# A nanobody on the helical face of a coiled-coil protein

The surface our binder covers is helical and highly charged, with acidic and basic side chains around a small hydrophobic patch. It belongs to a coiled coil domain-containing protein from Candidatus Moduliflexota, and our sequence may be just one domain of it.

Here is the target: MRREDKMQRERDNLEGKIASAKDKYVEKRQAEIDKWNTELEELDVKIAAAGVDAKARLAHEEHVRGLRQKRDEAKAKLSEIRSAGDDKWEDLKDGMENVWTSIKDGFEKIKAKF

And here is the starting nanobody: QVQLVESGGGLVQAGGSLRLSCAASGFTYSFGSPRWYRQAPGKEREWVAAITKTGLKTYYADSVKGRFTISRDNAKNTVYLQMNSLKPEDTAVYYCNVLGPPEGEPEQWYWGQGTQVTVSA

A model of the two together, with the target as the first chain:
Amino acid sequence: MRREDKMQRERDNLEGKIASAKDKYVEKRQAEIDKWNTELEELDVKIAAAGVDAKARLAHEEHVRGLRQKRDEAKAKLSEIRSAGDDKWEDLKDGMENVWTSIKDGFEKIKAKF
Amino acid sequence: QVQLVESGGGLVQAGGSLRLSCAASGFTYSFGSPRWYRQAPGKEREWVAAITKTGLKTYYADSVKGRFTISRDNAKNTVYLQMNSLKPEDTAVYYCNVLGPPEGEPEQWYWGQGTQVTVSA
Repeated sequence: MRREDKMQRERDNLEGKIASAKDKYVEKRQAEIDKWNTELEELDVKIAAAGVDAKARLAHEEHVRGLRQKRDEAKAKLSEIRSAGDDKWEDLKDGMENVWTSIKDGFEKIKAKF
Repeated sequence: QVQLVESGGGLVQAGGSLRLSCAASGFTYSFGSPRWYRQAPGKEREWVAAITKTGLKTYYADSVKGRFTISRDNAKNTVYLQMNSLKPEDTAVYYCNVLGPPEGEPEQWYWGQGTQVTVSA
């Protein structure tokens, strides 16, 4: 086997491992976003079906709107990671933790009311 | 400017069918979380049906389940409510309600003007 062919094979393997790690991270976080999208829509249904007065309903809808804003921030961060080069995507991971924590906390607060 | 326009309401005999449409304009992409409400005279507005942004899941109030079908056509930015086996109790003004923004703005809820459905015995 030529030295050039061996080096090309090793470079291709490393690139595959890095892309696989990023792909797995993105896949996991995307699945969490998809679950939140489902939960947000279920919350909208619960609020709509609850038969509470208009003031209470509007307050609940405002809480869910805040969760949607945070979900959109999470989507934007994940899109940044998905677009990032393999040498930079792990640095972008650090910005995700605060966003994820904020969303999880918000869901627990609103779910407790239903 | 965002605008929602309902259409397809009218007078129909019990047992009949109507198809409501809600056309959305002014969004820079597909709107999310579409749903239908209705309000009969002297009553609180009540939720009727909802469909997910993807269209893969639908939800219905017990009073309409099995008779009404919500659907969406994202290419036309339109949501539909097929109403079959109509009853006098379905008489109401029907409103569509959608979540969305113009691109780059916060999401908020939008309401249409309503369309009257009257079901005679």

Every structure and outcome we will see is computed rather than measured. Numbering runs sequentially along each chain, not by an antibody scheme.

At the outset, the binder's CDR2 lies against target Glu41 and Val45, and its framework Trp47 covers Val45, Ala48 and Ala49. Its CDR1 reaches target Asp44 and Glu61, while CDR3 meets Asp44, Arg68 and Arg71. Each round changes the binder and compares it with the current lead, the best design so far.

## 1. Arg35Gly/Lys57Tyr

If we make Arg35Gly/Lys57Tyr, binding is likely to be poorer. In CDR1, Arg35 hydrogen-bonds to the backbone of target Asp44 and forms a salt bridge with Glu61, while Lys57 in CDR2 only grazes Thr38 and Glu42. The variant has no reliable pose. Glycine cannot replace arginine's reach or charge, but we cannot separate the two changes, and we keep the starting design.

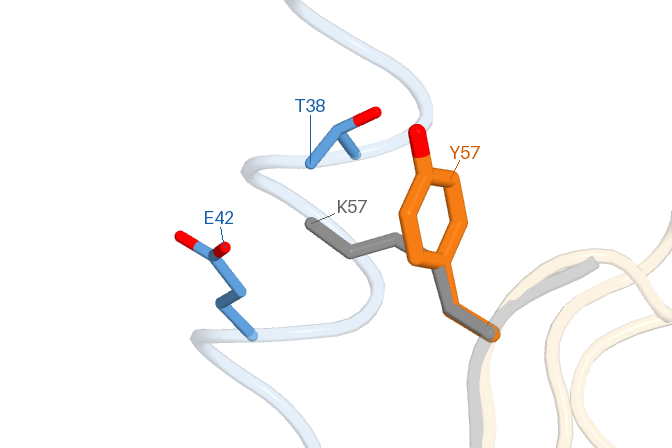
Lys57Tyr overlaid on the earlier pose near target Thr38 and Glu42, with the old side chain gray, the new one orange and target residues blue. Dashes in these pictures mark polar contacts in a single prediction; the text goes by what most predictions agree on, which may be fewer bonds.

## 2. Tyr59Asp/Trp109Glu

It seems that the Tyr59Asp/Trp109Glu variant binds less strongly in the model. Tyr59 in CDR2 rests on target Val45, and Trp109 in CDR3 on Asp44. With acids replacing those rings, no dependable pose emerges. Putting negative charge beside a valine and an aspartate is plausibly costly, so the lead stands.

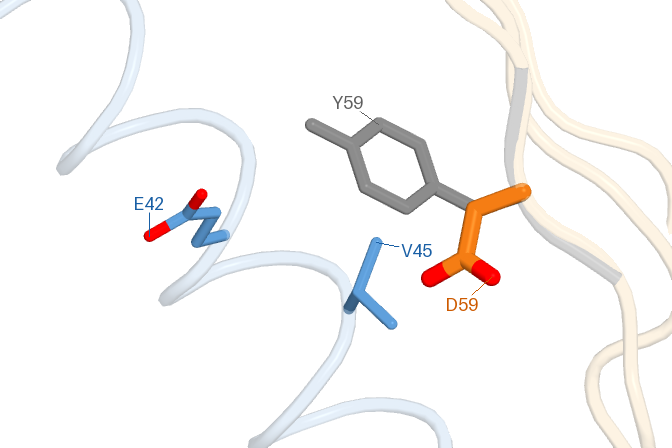
Tyr59Asp overlaid on the earlier pose, with target Glu42 and Val45.

## 3. Thr54Ile/Glu105Arg

Adding Thr54Ile/Glu105Arg should make predicted binding much tighter. Thr54 in CDR2 has no lasting contact, whereas isoleucine nestles against target Asn37 and Glu41 and hydrogen-bonds to Glu41 through its backbone. Even polar residues offer carbon atoms to lean on. Position 105 in CDR3 makes no stable contact either way. Isoleucine is the visible explanation, though this pair cannot prove it, and both changes go forward.

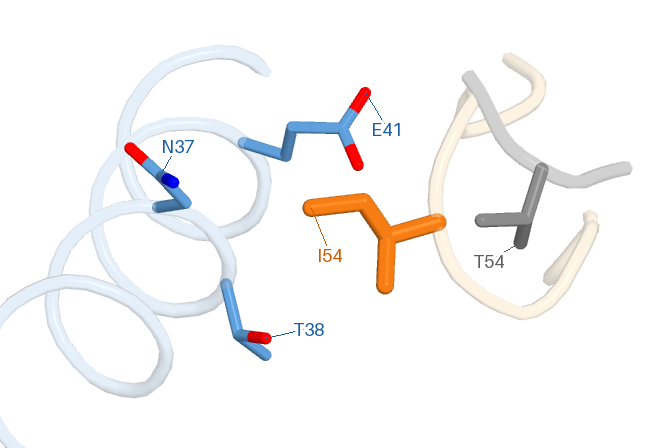
Thr54Ile with target Asn37, Thr38 and Glu41, the old binder overlaid on the new pose.

## 4. Gly32Tyr/Ala50Glu

The thing to know about Gly32Tyr/Ala50Glu is that it greatly weakens the predicted interaction. Gly32 in CDR1 just brushes target Glu41, and Ala50 in CDR2 brushes Val45. The variant cannot be placed reliably. Perhaps these spots lack room for larger side chains, or glutamate sits badly against valine. We keep neither change.

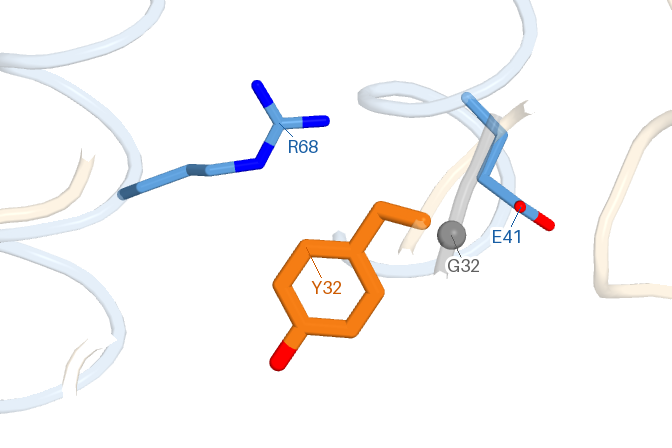
Gly32Tyr overlaid on the earlier pose, with target Glu41 and Arg68.

## 5. Leu99Asn

If we make Leu99Asn, binding is likely to be far poorer. Leu99 in CDR3 leans on target Arg68, whose long stem can partner a hydrophobic side chain. Asparagine is similar in size but polar, and leaves no convincing pose. This suggests that leucine's nonpolar shape matters here, and it stays.

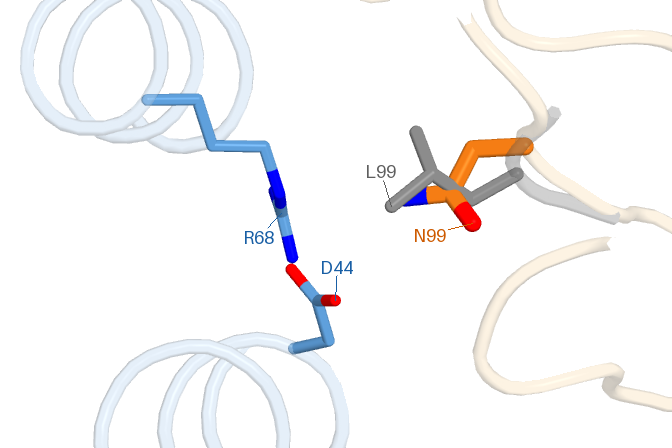
Leu99Asn overlaid on the earlier pose, with target Asp44 and Arg68.

## 6. Pro34Ala

It seems that the Pro34Ala variant binds much more strongly in the model. Neither residue at this CDR1 position keeps in touch with the target, so the effect looks indirect. Neighboring Ser33 gains a hydrogen bond to target Glu41, and Pro106 settles on Gln69, although Leu99 leaves Arg68 and Arg105 nears the like-charged Arg65. Removing proline's ring may let the loop sit better. This becomes the current lead.

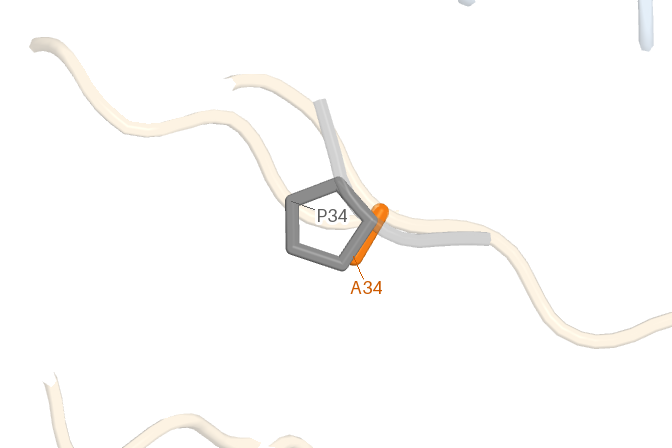
Pro34Ala, with no target residue close enough to draw.

## 7. Glu107Ser/Trp109Leu

Adding Glu107Ser/Trp109Leu should make predicted binding far weaker. In CDR3, Glu107 forms salt bridges with target Arg68 and Arg71, albeit near the acidic Asp72, while serine only skims this region. Trp109 spans target Asp44 and Glu61, but leucine reaches only Glu61. Binder Arg35 also loses its bonds to Asp44 and Glu61. Either change could be responsible, and we drop the pair.

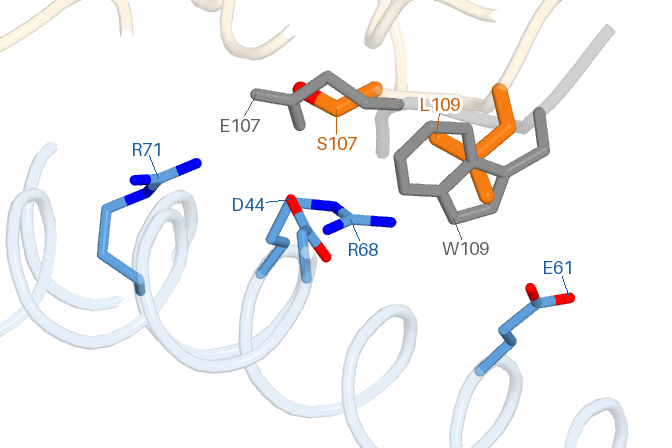
Glu107Ser/Trp109Leu with target Asp44, Glu61, Arg68 and Arg71.

## 8. Ile54Leu

The thing to know about Ile54Leu is that it weakens the predicted interaction. Leucine holds neither isoleucine's packing against target Asn37 and Glu41 nor its backbone hydrogen bond, and binder Ser33 loses a bond to Asp44. These side chains are isomers, so shape appears to matter beyond hydrophobicity. We keep isoleucine.

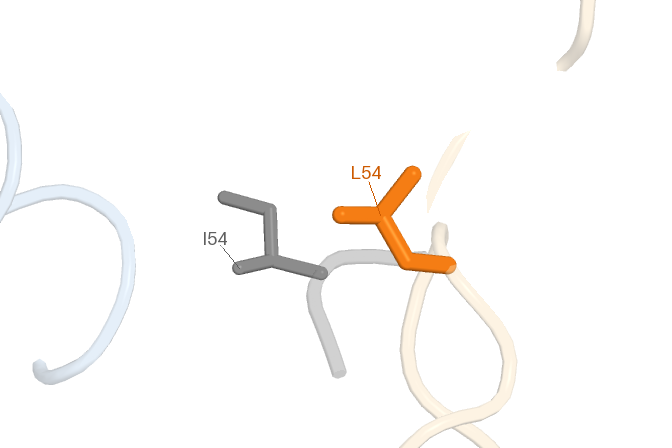
Ile54Leu, the old binder overlaid on the new pose, with no target residue close enough to draw.

## 9. Arg35Tyr/Trp109Tyr

If we make Arg35Tyr/Trp109Tyr, binding is likely to be much poorer. Tyr35 lies against target Asp44, Val45 and Ala48, but gives up arginine's backbone bond to Asp44 and salt bridge with Glu61. Tyr109 still touches Glu61 and hydrogen-bonds to Asp44, while binder Ser33 loses its bonds to Glu41 and Asp44. The new contacts apparently cannot replace the old polar network, so the lead stands.

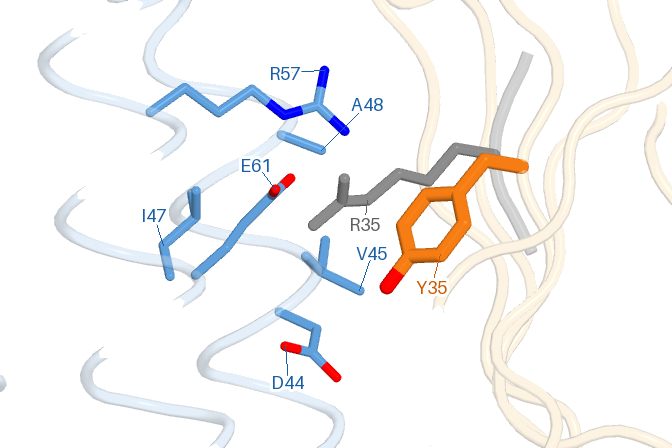
Arg35Tyr with target Asp44, Val45, Ile47, Ala48, Arg57 and Glu61.

## 10. Ser33Thr/Glu107Ser

It seems that the Ser33Thr/Glu107Ser variant binds more strongly in the model. Thr33 in CDR1 keeps serine's hydrogen bond and packing with target Asp44, but lets go of Glu41. Ser107 gives up the salt bridges, escapes repulsion from Asp72 and makes a backbone hydrogen bond to Arg65.

Elsewhere, binder Leu99 returns to Arg68, Ala50 meets Val45, and Pro102's backbone bonds to Arg71, while Arg105 moves away from Arg65 and Pro106 leaves Gln69. We carry both changes forward without crediting either alone. Serine is evidently tolerable at 107, which shifts suspicion in round 7 toward Trp109Leu.

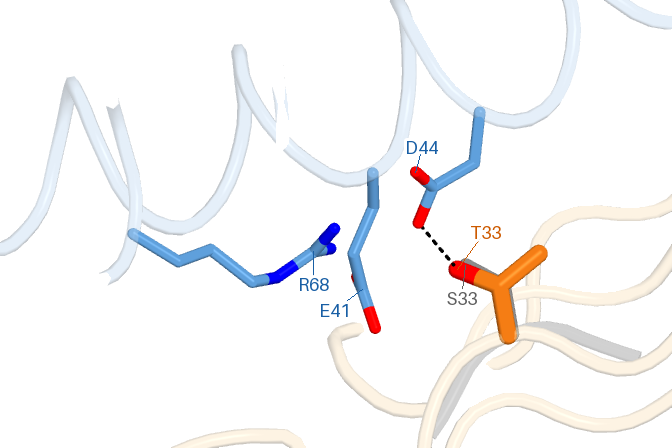
Ser33Thr with target Glu41, Asp44 and Arg68.

## 11. Glu103Arg/Trp109Leu

Adding Glu103Arg/Trp109Leu should make predicted binding much weaker. Glu103 in CDR3 forms a salt bridge with target Lys75, despite lying near Asp72. Arginine would face that lysine with a like charge, and leucine offers less surface than Trp109 does to Asp44 and Glu61. With no trustworthy pose, those remain guesses, and we keep neither change.

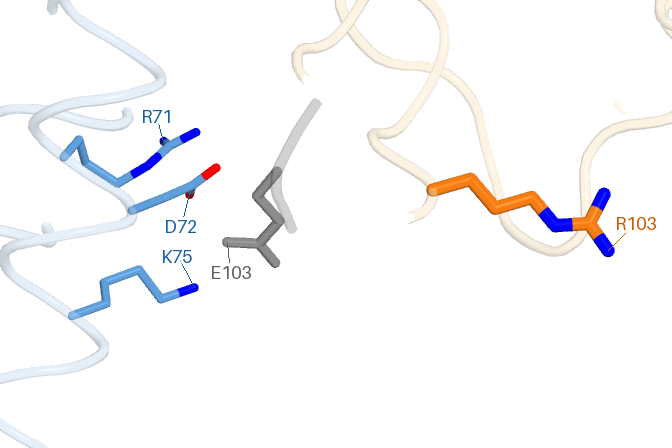
Glu103Arg overlaid on the earlier pose, with target Arg71, Asp72 and Lys75.

## 12. Glu103Pro/Trp109Leu

The thing to know about Glu103Pro/Trp109Leu is that it sharply weakens the predicted interaction. Proline loses the salt bridge to target Lys75, and Leu109 leaves Asp44 and scarcely reaches Glu61. Binder Arg35 again parts from Glu61, and Pro102 from Arg71. Tryptophan may help support the arginine's salt bridge, though Trp109Leu is never tested alone. The lead stands.

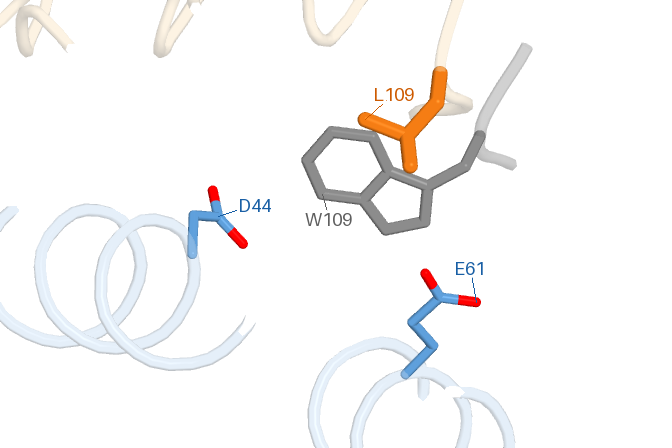
Trp109Leu with target Asp44 and Glu61.

## 13. Arg35Glu/Tyr59Ser

If we make Arg35Glu/Tyr59Ser, binding is likely to be far poorer. Glu35 loses arginine's bonds and only skims target Asp44, Val45 and Ala48, while Ser59 hardly reaches Val45. The pose shifts, and CDR3 loses its links to Arg71 and Lys75. An acid near target Arg57 might look attractive, but Asp44 and Glu61 probably make this a better home for a positive charge. We drop both changes.

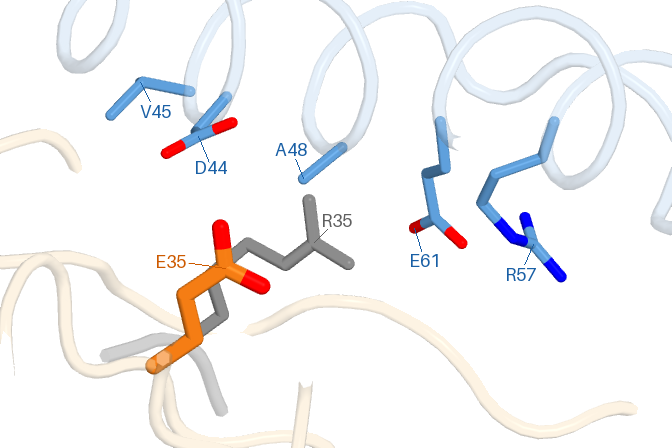
Arg35Glu with target Asp44, Val45, Ala48, Arg57 and Glu61.

## 14. Tyr59Phe

It seems that the Tyr59Phe variant binds about as strongly as the current lead in the model. Phenylalanine covers target Val45 as tyrosine does, although binder Lys57 loses a salt bridge with Glu42. The ring appears to do the work, with little need for the hydroxyl. Having no gain, we keep tyrosine.

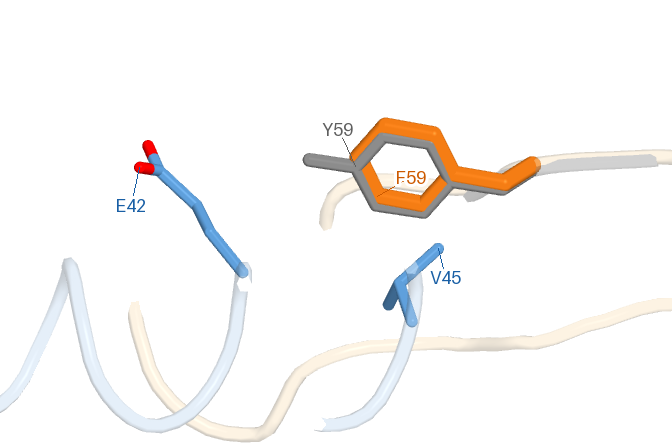
Tyr59Phe with target Glu42 and Val45.

## 15. Leu99Ile/Glu103Asp

Adding Leu99Ile/Glu103Asp should make predicted binding far weaker. Ile99 still rests on target Arg68, but the shorter Asp103 only grazes Lys75 and loses the salt bridge. Binder Thr33 gains bonds to Glu41, while Ala50 and Ile54 lose their packing against Val45 and Glu41, respectively. Reach may matter at 103, but the pair cannot establish that, and neither change stays.

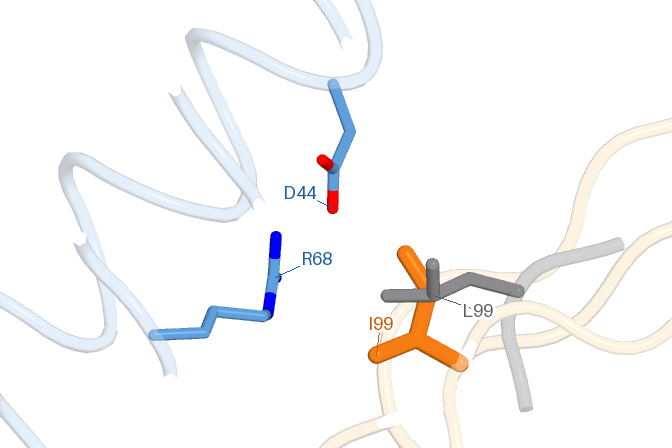
Leu99Ile with target Asp44 and Arg68.

## 16. Leu99Ile

The thing to know about Leu99Ile alone is that it greatly weakens the predicted interaction. The contact with target Arg68 persists, so it does not explain the result. Binder Thr33 again gains bonds to Glu41, yet Glu103 loses Lys75 even with its full length. Branching closer to the backbone may reposition CDR3, and the previous round's loss need not involve aspartate at all. Leucine stays.

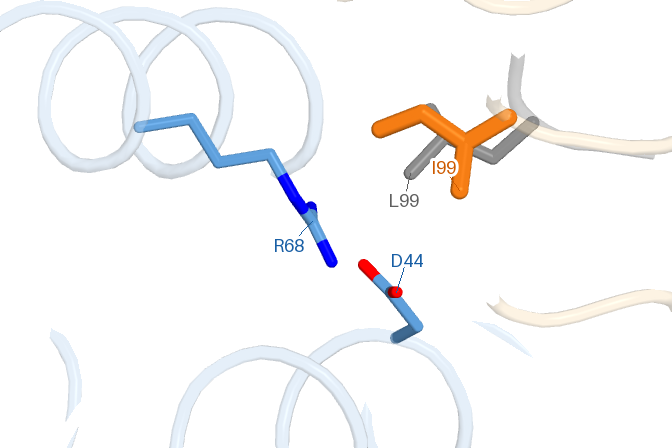
Leu99Ile with target Asp44 and Arg68.

## 17. Leu99Ala

If we make Leu99Ala, binding is likely to be much poorer. Alanine removes most of the side chain that meets target Arg68, and no reliable pose remains. Taken with asparagine and isoleucine, this suggests that the position needs leucine's particular size, shape and hydrophobicity. The lead is unchanged.

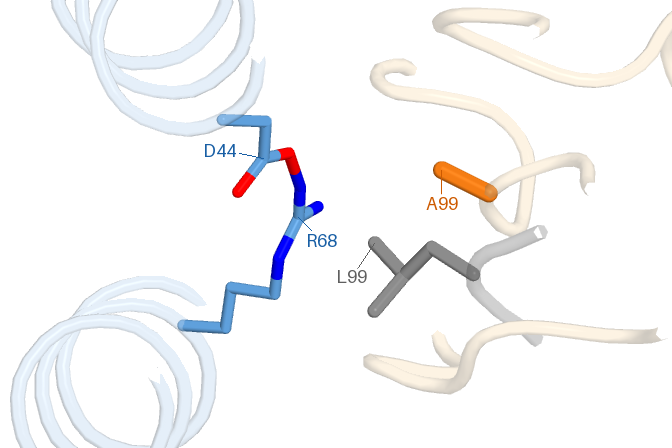
Leu99Ala overlaid on the earlier pose, with target Asp44 and Arg68.

## 18. Ser107Arg

It seems that the Ser107Arg variant binds far less strongly in the model. The backbone hydrogen bond to target Arg65 survives, but the new positive charge sits near Arg68 and Arg71. Binder Pro102 loses Arg71, and Glu103 loses Lys75. Repulsion probably displaces the loop, which fits with glutamate and serine both being tolerated here. We keep serine.

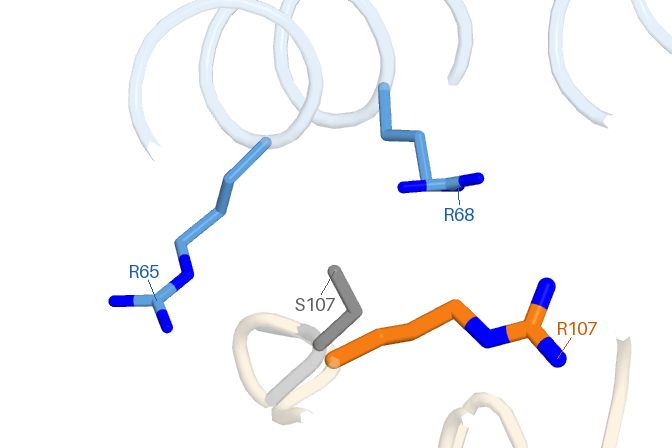
Ser107Arg with target Arg65 and Arg68.

## What this target wants

The best design comes from round 10 and carries Ser33Thr/Pro34Ala/Thr54Ile/Glu105Arg/Glu107Ser. Its interface is confidently modelled, and its predicted binding is far better than at the start.

Here is its sequence: QVQLVESGGGLVQAGGSLRLSCAASGFTYSFGTARWYRQAPGKEREWVAAITKIGLKTYYADSVKGRFTISRDNAKNTVYLQMNSLKPEDTAVYYCNVLGPPEGRPSQWYWGQGTQVTVSA

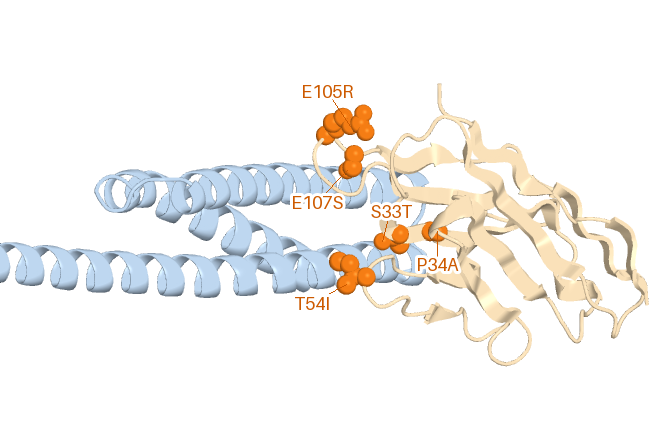
The final complex, with the target pale blue, the binder pale orange and side chains that differ from the start as orange spheres.

On the target's acidic side, the predictions favor binder Arg35 linking Asp44 and Glu61, with the broad ring of Trp109 against both, although these positions are only ever changed in pairs. They also favor a small hydroxyl side chain at binder position 33 for Asp44, alanine over proline at 34, and isoleucine at 54 against Asn37 and Glu41.

Over the target's hydrophobic patch, the modelled binder uses Trp47 on Ala48 and Ala49, with the small Ala50 and an aromatic ring at 59 on Val45. Tyrosine and phenylalanine serve about equally there.

Along the basic side, the predictions favor binder Leu99 against Arg68, Glu103 within reach of Lys75, and a small, neutral Ser107, with CDR3 backbone bonds to Arg65, Arg71 and Asp72.

They argue against positive charge at binder position 107 and against asparagine, isoleucine or alanine at 99. With less certainty, they also discourage replacing Arg35, Glu103 or Trp109, enlarging positions 32 and 50, and putting acids against Val45. Above all, they favor exact side-chain shape, since even swapping leucine and isoleucine, at either 54 or 99, weakens predicted binding.